Client: The site I want to reach on this target is mostly helical and crowded with charge: glutamates, arginines and lysines, with Ile77, Phe82, Met85, Leu96 and Ile99 scattered among them. A binder has to cover the greasy spots without stranding charges or setting like against like. The target is an Arm DNA-binding domain-containing protein from Vibrio, and the binder is a nanobody. Both are numbered sequentially along the chain shown.

Target sequence: MVESKNSKPLTNRAIETLTTKKGVMADVGENRGLRIACGKTGRKTFTYRFRSPENEGKITQIKLGVFPELSLEQARIKLREFNAMRDAGICPKAELDRIEEERRKS

Starting nanobody sequence: QVQLVESGGGLVQPGGSLRLSCAASGFTLDPYSVNWYRQVPGQGLEWVTSIFVSGTAYYADSVKGRFTVSRDNPKSTVSLQMNSLKPEDTGVYYCMALDLIRTLGAHWGQGTQVTVSS

Predicted starting complex, target first:
Amino acid sequence: MVESKNSKPLTNRAIETLTTKKGVMADVGENRGLRIACGKTGRKTFTYRFRSPENEGKITQIKLGVFPELSLEQARIKLREFNAMRDAGICPKAELDRIEEERRKS
Amino acid sequence: QVQLVESGGGLVQPGGSLRLSCAASGFTLDPYSVNWYRQVPGQGLEWVTSIFVSGTAYYADSVKGRFTVSRDNPKSTVSLQMNSLKPEDTGVYYCMALDLIRTLGAHWGQGTQVTVSS
Repeated sequence: MVESKNSKPLTNRAIETLTTKKGVMADVGENRGLRIACGKTGRKTFTYRFRSPENEGKITQIKLGVFPELSLEQARIKLREFNAMRDAGICPKAELDRIEEERRKS
Repeated sequence: QVQLVESGGGLVQPGGSLRLSCAASGFTLDPYSVNWYRQVPGQGLEWVTSIFVSGTAYYADSVKGRFTVSRDNPKSTVSLQMNSLKPEDTGVYYCMALDLIRTLGAHWGQGTQVTVSS
């Protein structure tokens, strides 16, 4: 199911000009679920918003990073991996927790 | 010291093959997505392929069917098999490891030259 209002892909120029008045921008296609918004301080934060394949399908959100420290390209790579997890029935948040646990073991 | 090191570049004739390697030193690749980029003469940096933590791979249209990326987490390496090489594949190939959790978890290699010429 696709319920995006935005029919064109994000661009660096659109993100650079994003203001709090313009609201949340969303990406399309393979990058579905990628969102960016500008906070009151001018800080532009990428998030991934998705329906969890676990926990009764609750809407879940993961903060990806802040533009431009996290580039649009890097945000898209992360998002596509998370979308692939969801398509396989794996909750991205649960997977991040597992990865973090494995780092502590080493 | 943490670094990525690419290897396997060289000179090859059109239609030939090369196998690039990206090896992590000082860290493990397990929690990283690994991405290949190329710097083509006269152009910017171009995304080529990504291999995710799960092992799932994605390819740019220009290389689909010719390139195959794989990962060997025990050896902390990623390989890029490049077949049916064309002159337009010429460039410096970089691997980049991107941390799924941290914003600043990206590591870049120094690049390896691939030249496809008759």

Consultant: One caution applies throughout: the structures and the binding outcomes are all computed, and nothing here has been measured.

Client: Start with CDR3, the nanobody's third loop. What does proline in place of Asp99 do?

Consultant: This variant ranks better than the parent sequence. Asp99 makes a backbone hydrogen bond to the target's Lys78 and a salt bridge with its Arg103. Pro99 keeps the first and gives up the second, while the binder's Arg102 moves away from Arg103 and onto Lys63. Proline's rigidity may help by steadying the loop. The substitution is carried forward.

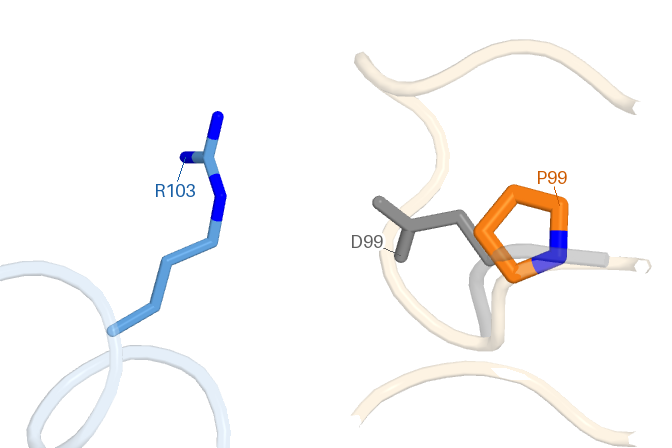
Proline in place of Asp99, near the target's Arg103; the old side chain is gray, the new one orange and the target's residues blue. The close-ups each come from a single predicted structure, whose polar contacts are dashed; the text goes by what most predictions agree on, which may be fewer bonds.

Client: Next, CDR1. What about valine in place of Asn35?

Consultant: It is predicted to impair binding. Asn35 rests against the target's Ile77, and so does Val35, so the direct contact survives. Nearby, the binder's Tyr37 loses a hydrogen bond to Glu73 while Ser33 gains one to Glu81. The lost bond may matter, but the contacts don't settle it. Asn35 stays.

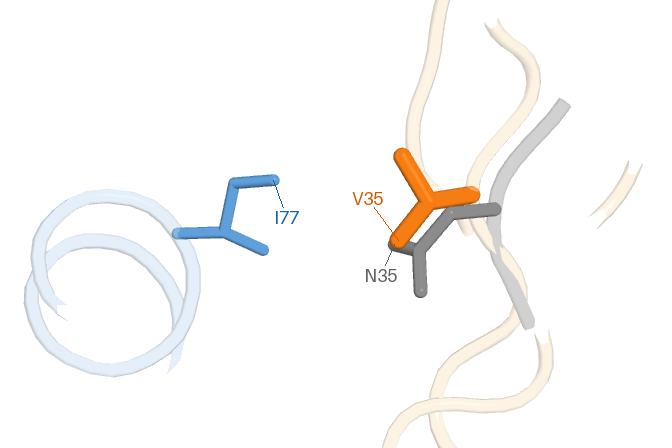
Valine in place of Asn35, beside the target's Ile77.

Client: Back in CDR3, how does serine in place of Arg102 fare?

Consultant: It ranks about level with the parent sequence. Arg102 lies along the target's Lys63 and Leu64; the shorter Ser102 reaches only Leu64. Losing that contact may be offset by removing a positive charge from beside a lysine. Arg102 is kept.

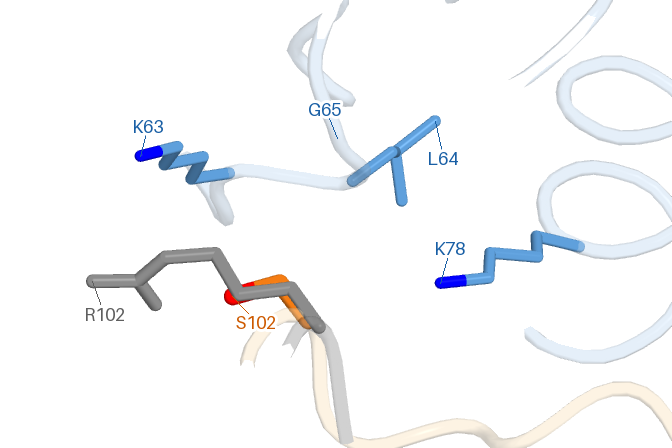
Serine in place of Arg102, with the target's Lys63, Leu64, Gly65 and Lys78.

Client: And leucine in place of Ile101, one position earlier?

Consultant: This one is predicted to strengthen binding. Ile101 touches the target's Ile99 and Glu100. Leu101 holds both and adds Leu96, and the neighboring Leu100 now reaches Met85. The two side chains are equally greasy, so leucine's different shape probably accounts for the wider contact. Leu101 joins the parent sequence.

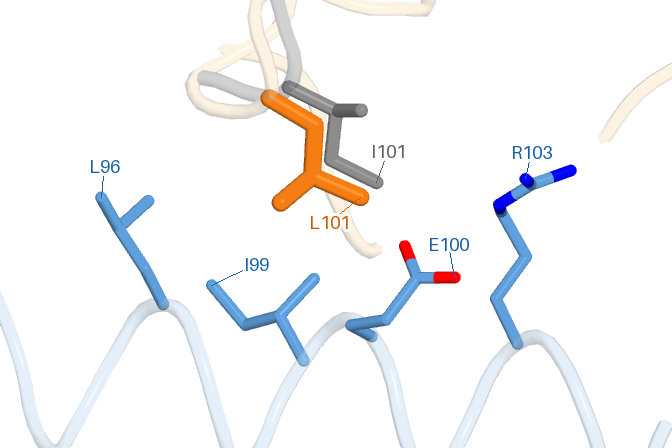
Leucine in place of Ile101, with the target's Leu96, Ile99, Glu100 and Arg103.

Client: Consider Leu100 itself, then. What if glutamine replaces it?

Consultant: The variant ranks far worse. Leu100 sits against the target's Glu81, Phe82 and Met85. With Gln100, the predictions no longer settle on a reliable binding arrangement. A likely reason is that a polar side chain is a poor partner for Phe82 and Met85. Leu100 remains.

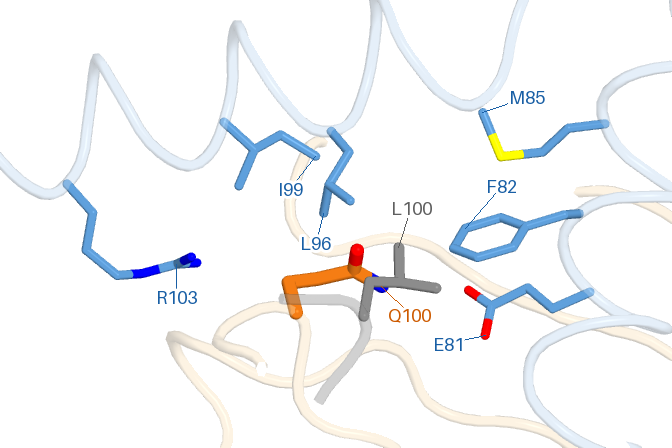
Glutamine in place of Leu100, with the target's Glu81, Phe82, Met85, Leu96, Ile99 and Arg103.

Client: Leu104 is near the end of the same loop. What follows from tryptophan there?

Consultant: Predicted binding is far weaker. Leu104 touches the target's Arg103, whereas Trp104 lies against Glu69. The rest of the loop shifts too: Leu100 trades Met85 for Leu96, and Arg102 leaves Lys63 and Leu64 for a backbone hydrogen bond to Lys78. Tryptophan's bulk may be what displaces the loop. The parent sequence is unchanged.

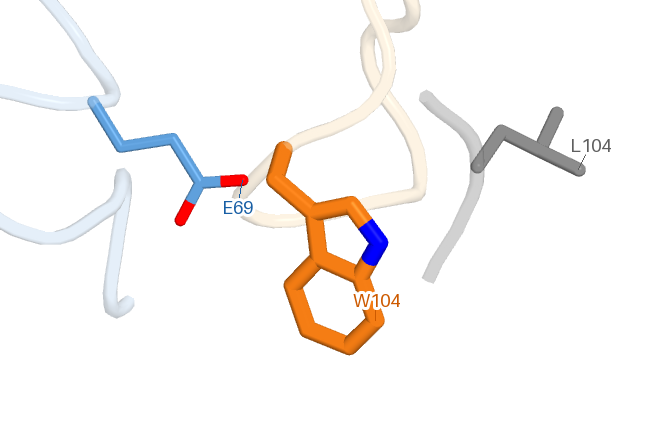
Tryptophan in place of Leu104, near the target's Glu69, with the old binder laid onto the new pose.

Client: Now CDR2. What does aspartate in place of Phe52 do?

Consultant: It ranks far below the parent sequence. Phe52 spreads over the target's Arg80, Glu81 and Ala84; with Asp52, no dependable pose emerges. The swap removes a large aromatic surface and puts a negative charge where Glu81 already supplies one, which probably explains the drop. Phe52 stays.

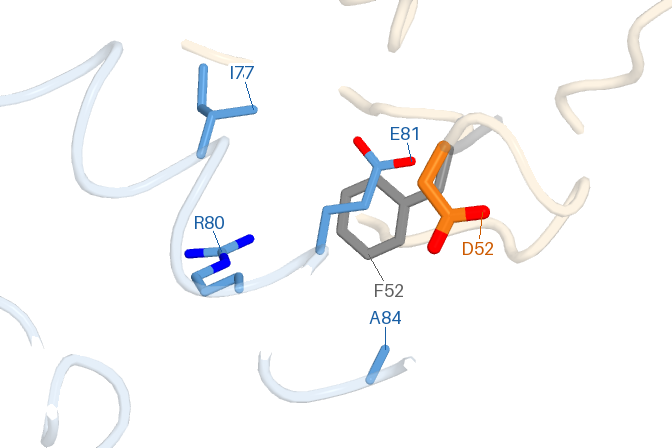
Aspartate in place of Phe52, laid onto the earlier pose, with the target's Ile77, Arg80, Glu81 and Ala84.

Client: In CDR3 again, how about isoleucine in place of Leu98?

Consultant: Binding is predicted to be much weaker, although the change looks mild. Both side chains touch the target's Gln74, Ile77 and Lys78. The only recorded loss is the contact between the binder's Leu101 and Leu96. That hardly explains so large a drop; isoleucine's different shape may fit poorly. Leu98 is retained.

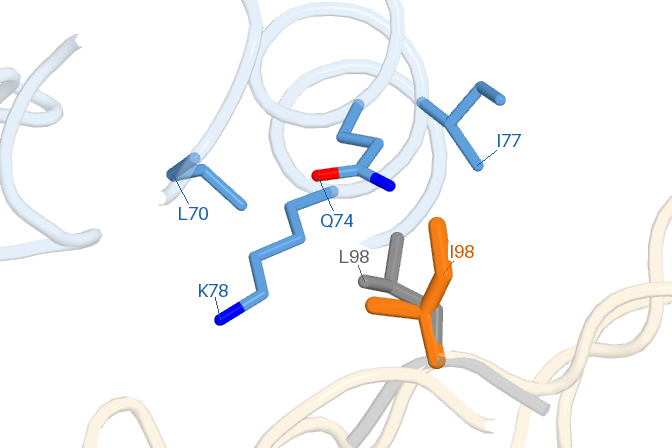
Isoleucine in place of Leu98, with the target's Leu70, Gln74, Ile77 and Lys78.

Client: Leu104 lies near an arginine. What happens with aspartate there?

Consultant: This substitution ranks worse. Leu104 touches the target's Arg103, but Asp104 makes no steady contact, so the opposite charges don't pair in the model. Elsewhere, Asn35 loses Ile77, Phe52 loses Ala84 and Leu100 loses Met85, while Pro31 gains Arg103. Those losses plausibly outweigh the gains. Leu104 stays.

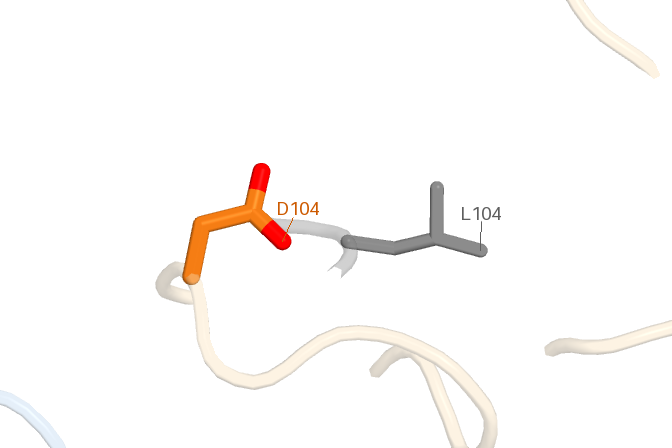
Aspartate in place of Leu104, with the old binder laid onto the new pose and no target residue close enough to draw.

Client: Take two together: isoleucine in place of Val53 in CDR2, and asparagine in place of Leu100 in CDR3.

Consultant: The pair is predicted to impair binding severely. Ile53 keeps Val53's contacts with the target's Glu81, including the backbone hydrogen bond. Asn100 gains a hydrogen bond to Glu81 and touches Lys78 and Phe82, but loses Met85. The poor result of glutamine at 100 makes Asn100 the likelier culprit, though this variant cannot separate the two. Neither is kept.

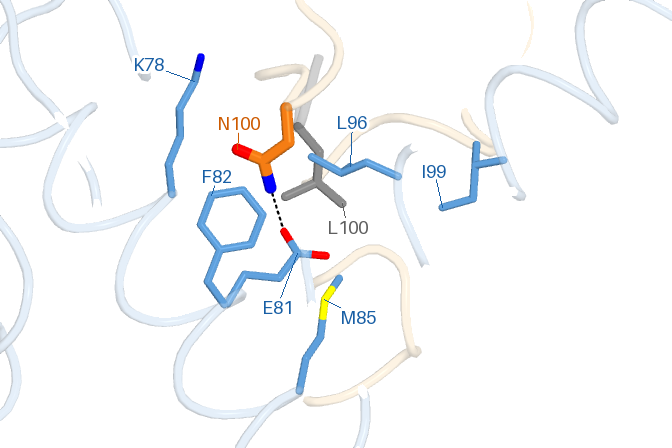
Asparagine in place of Leu100, with the target's Lys78, Glu81, Phe82, Met85, Leu96 and Ile99.

Client: What about proline in place of Arg102?

Consultant: It ranks better. Like Arg102, Pro102 touches the target's Lys63 and Leu64, and Leu100 gains a backbone hydrogen bond to Lys78. Serine also removes the arginine's charge without changing the ranking, so charge alone is an unlikely explanation; proline's stiffness may contribute. Pro102 enters the parent sequence.

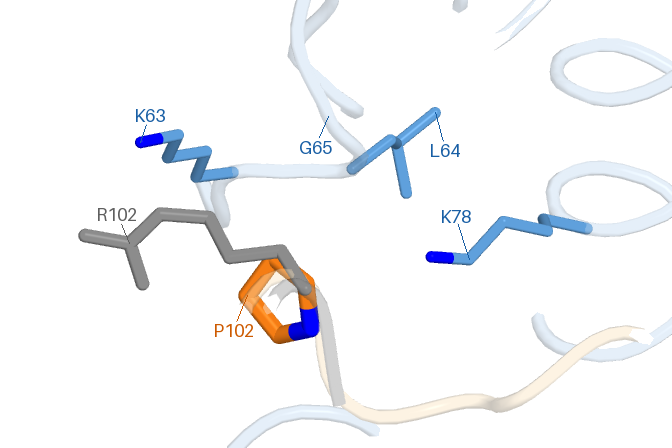
Proline in place of Arg102, with the target's Lys63, Leu64, Gly65 and Lys78.

Client: Another pair: tyrosine in place of Pro31 in CDR1, and leucine in place of Ser54 in CDR2.

Consultant: Together they are predicted to improve binding. Pro31 only grazes the target's Ile99; Tyr31 covers it and forms a hydrogen bond to Glu102. Ser54 is at the margin of Glu81, while Leu54 settles on Met85. Both sites gain contact, which may be why the pair does well, but the credit can't be divided. Both are carried forward.

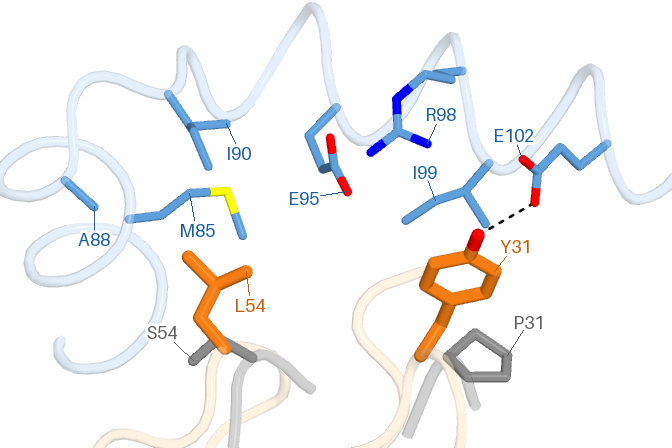
Tyrosine in place of Pro31 and leucine in place of Ser54, with the target's Met85, Ala88, Ile90, Glu95, Arg98, Ile99 and Glu102.

Client: Does tryptophan in place of Tyr31 alter the picture?

Consultant: Hardly: it ranks about the same. Trp31 keeps the target's Ile99 and touches Glu102 and Arg103, but lacks Tyr31's hydrogen bond to Glu102. Extra aromatic surface may simply offset the lost bond. Tyr31 stays.

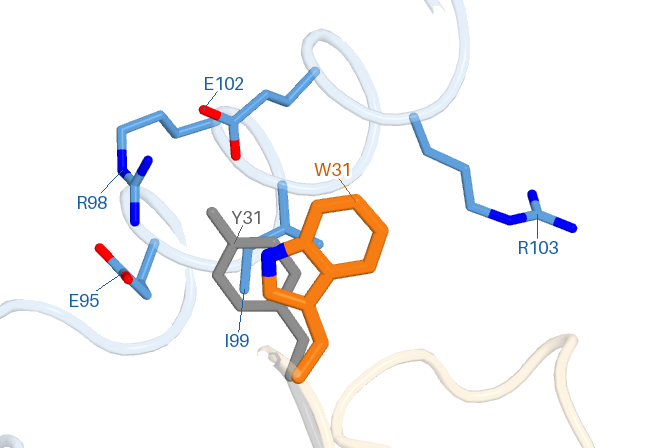
Tryptophan in place of Tyr31, with the target's Glu95, Arg98, Ile99, Glu102 and Arg103.

Client: And glycine in place of Leu104?

Consultant: No real change in predicted binding. Gly104 loses the contact with the target's Arg103 and comes only marginally near Glu69. Meanwhile Leu100 gains Leu96, and Leu101 gains a backbone hydrogen bond to Lys78, which may compensate. Leu104 is kept.

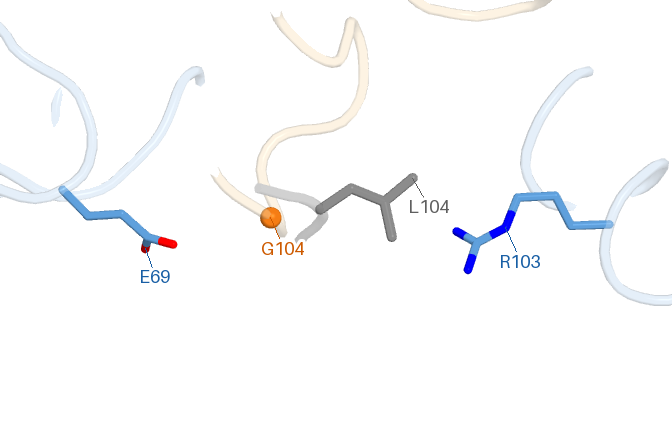
Glycine in place of Leu104, with the target's Glu69 and Arg103.

Client: One more pair in CDR3: phenylalanine in place of Leu98 with glutamate in place of Leu101.

Consultant: This variant ranks far worse. Phe98 keeps the target's Gln74, Ile77 and Lys78 and adds Leu70. Glu101 forms a salt bridge with Arg103 but sits close to Glu100, a like charge. Other contacts go, including Leu100's backbone hydrogen bond to Lys78. That repulsion may contribute, but the two effects can't be separated. Both leucines remain.

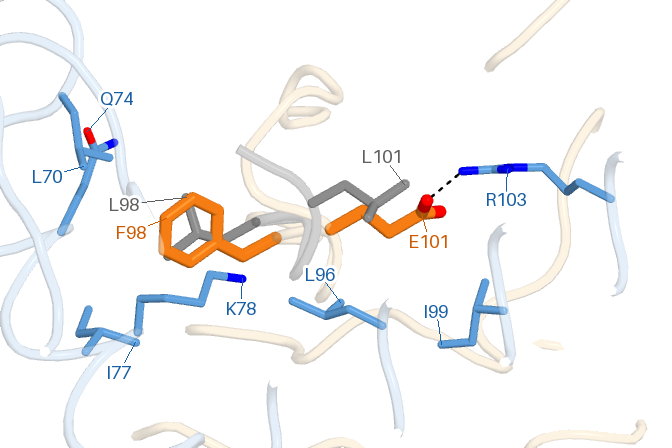
Phenylalanine in place of Leu98 and glutamate in place of Leu101, with the target's Leu70, Gln74, Ile77, Lys78, Leu96, Ile99 and Arg103.

Client: What does aspartate do in place of Leu100?

Consultant: It is predicted to weaken binding. The backbone hydrogen bond to the target's Lys78 survives, as does contact with Phe82, but Met85 is lost. Asp100 also brings a negative charge close to Glu81, and that repulsion is a probable cause. Leu100 holds its place.

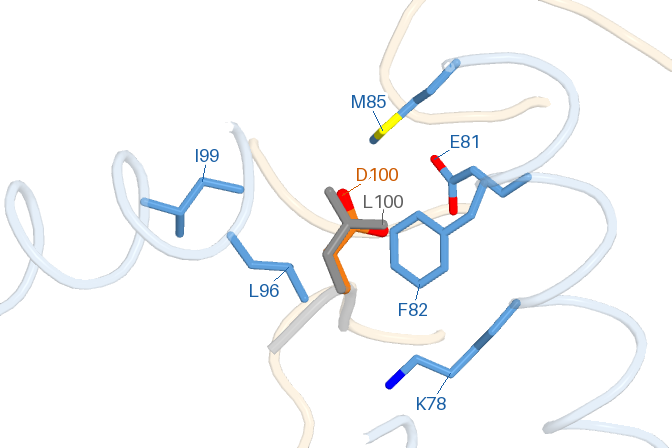
Aspartate in place of Leu100, with the target's Lys78, Glu81, Phe82, Met85, Leu96 and Ile99.

Client: And glutamine in place of Leu54, in CDR2?

Consultant: The ranking is essentially unchanged. Leu54 rests on the target's Met85; Gln54 makes only marginal contact with Met85, Ile90 and Glu95. This position may lie too near the edge for the difference to count. Leu54 stays.

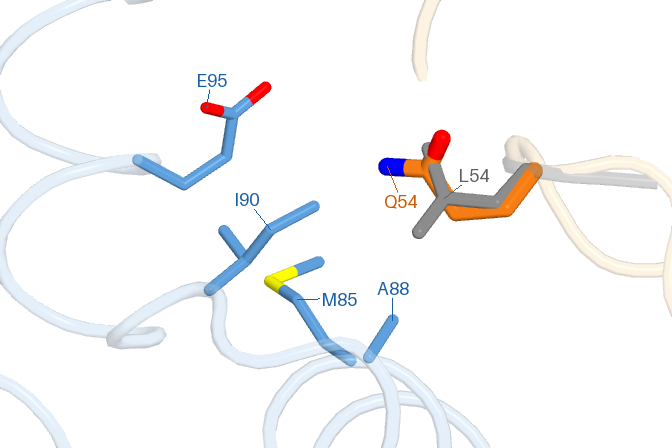
Glutamine in place of Leu54, with the target's Met85, Ala88, Ile90 and Glu95.

Client: Which sequence ends up best overall?

Consultant: The one carrying Tyr31, Leu54, Pro99, Leu101 and Pro102. It ranks far better than the starting nanobody, and its interface is predicted with confidence.

Final nanobody sequence: QVQLVESGGGLVQPGGSLRLSCAASGFTLDYYSVNWYRQVPGQGLEWVTSIFVLGTAYYADSVKGRFTVSRDNPKSTVSLQMNSLKPEDTGVYYCMALPLLPTLGAHWGQGTQVTVSS

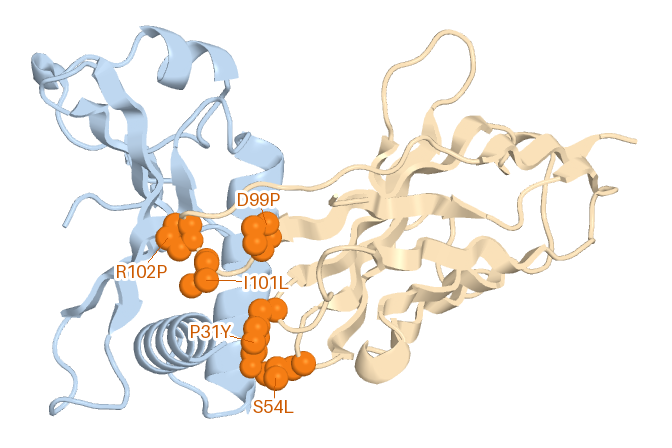
The whole final complex, with the target pale blue, the binder pale orange and the side chains that differ from the start shown as orange spheres.

Client: So what does this target want from a binder?

Consultant: The predictions favor a greasy CDR3 core. Leu100 belongs against Phe82 and Met85: aspartate and glutamine both fall short there, as does asparagine in its pair. Leu98 suits Ile77, and even isoleucine costs a great deal. Leu101 is preferred to isoleucine beside Leu96 and Ile99; glutamate there is tested only alongside Phe98, in a pair that fails.

Proline is favored at 99 and 102, where the loop passes Lys78, Lys63 and Leu64. In CDR2, keep an aromatic Phe52 over Arg80 and Glu81, and avoid an acid. In CDR1, Asn35 is preferred to valine, and either tyrosine or tryptophan serves at 31 beside Ile99 and Glu102, although tyrosine's gain arrives together with Leu54.

The edges are more forgiving. Position 54 accepts leucine or glutamine, and 104 accepts leucine or glycine, but not tryptophan or aspartate. Above all, avoid placing acids near Glu81, and don't count on a new polar contact to repay a lost greasy one.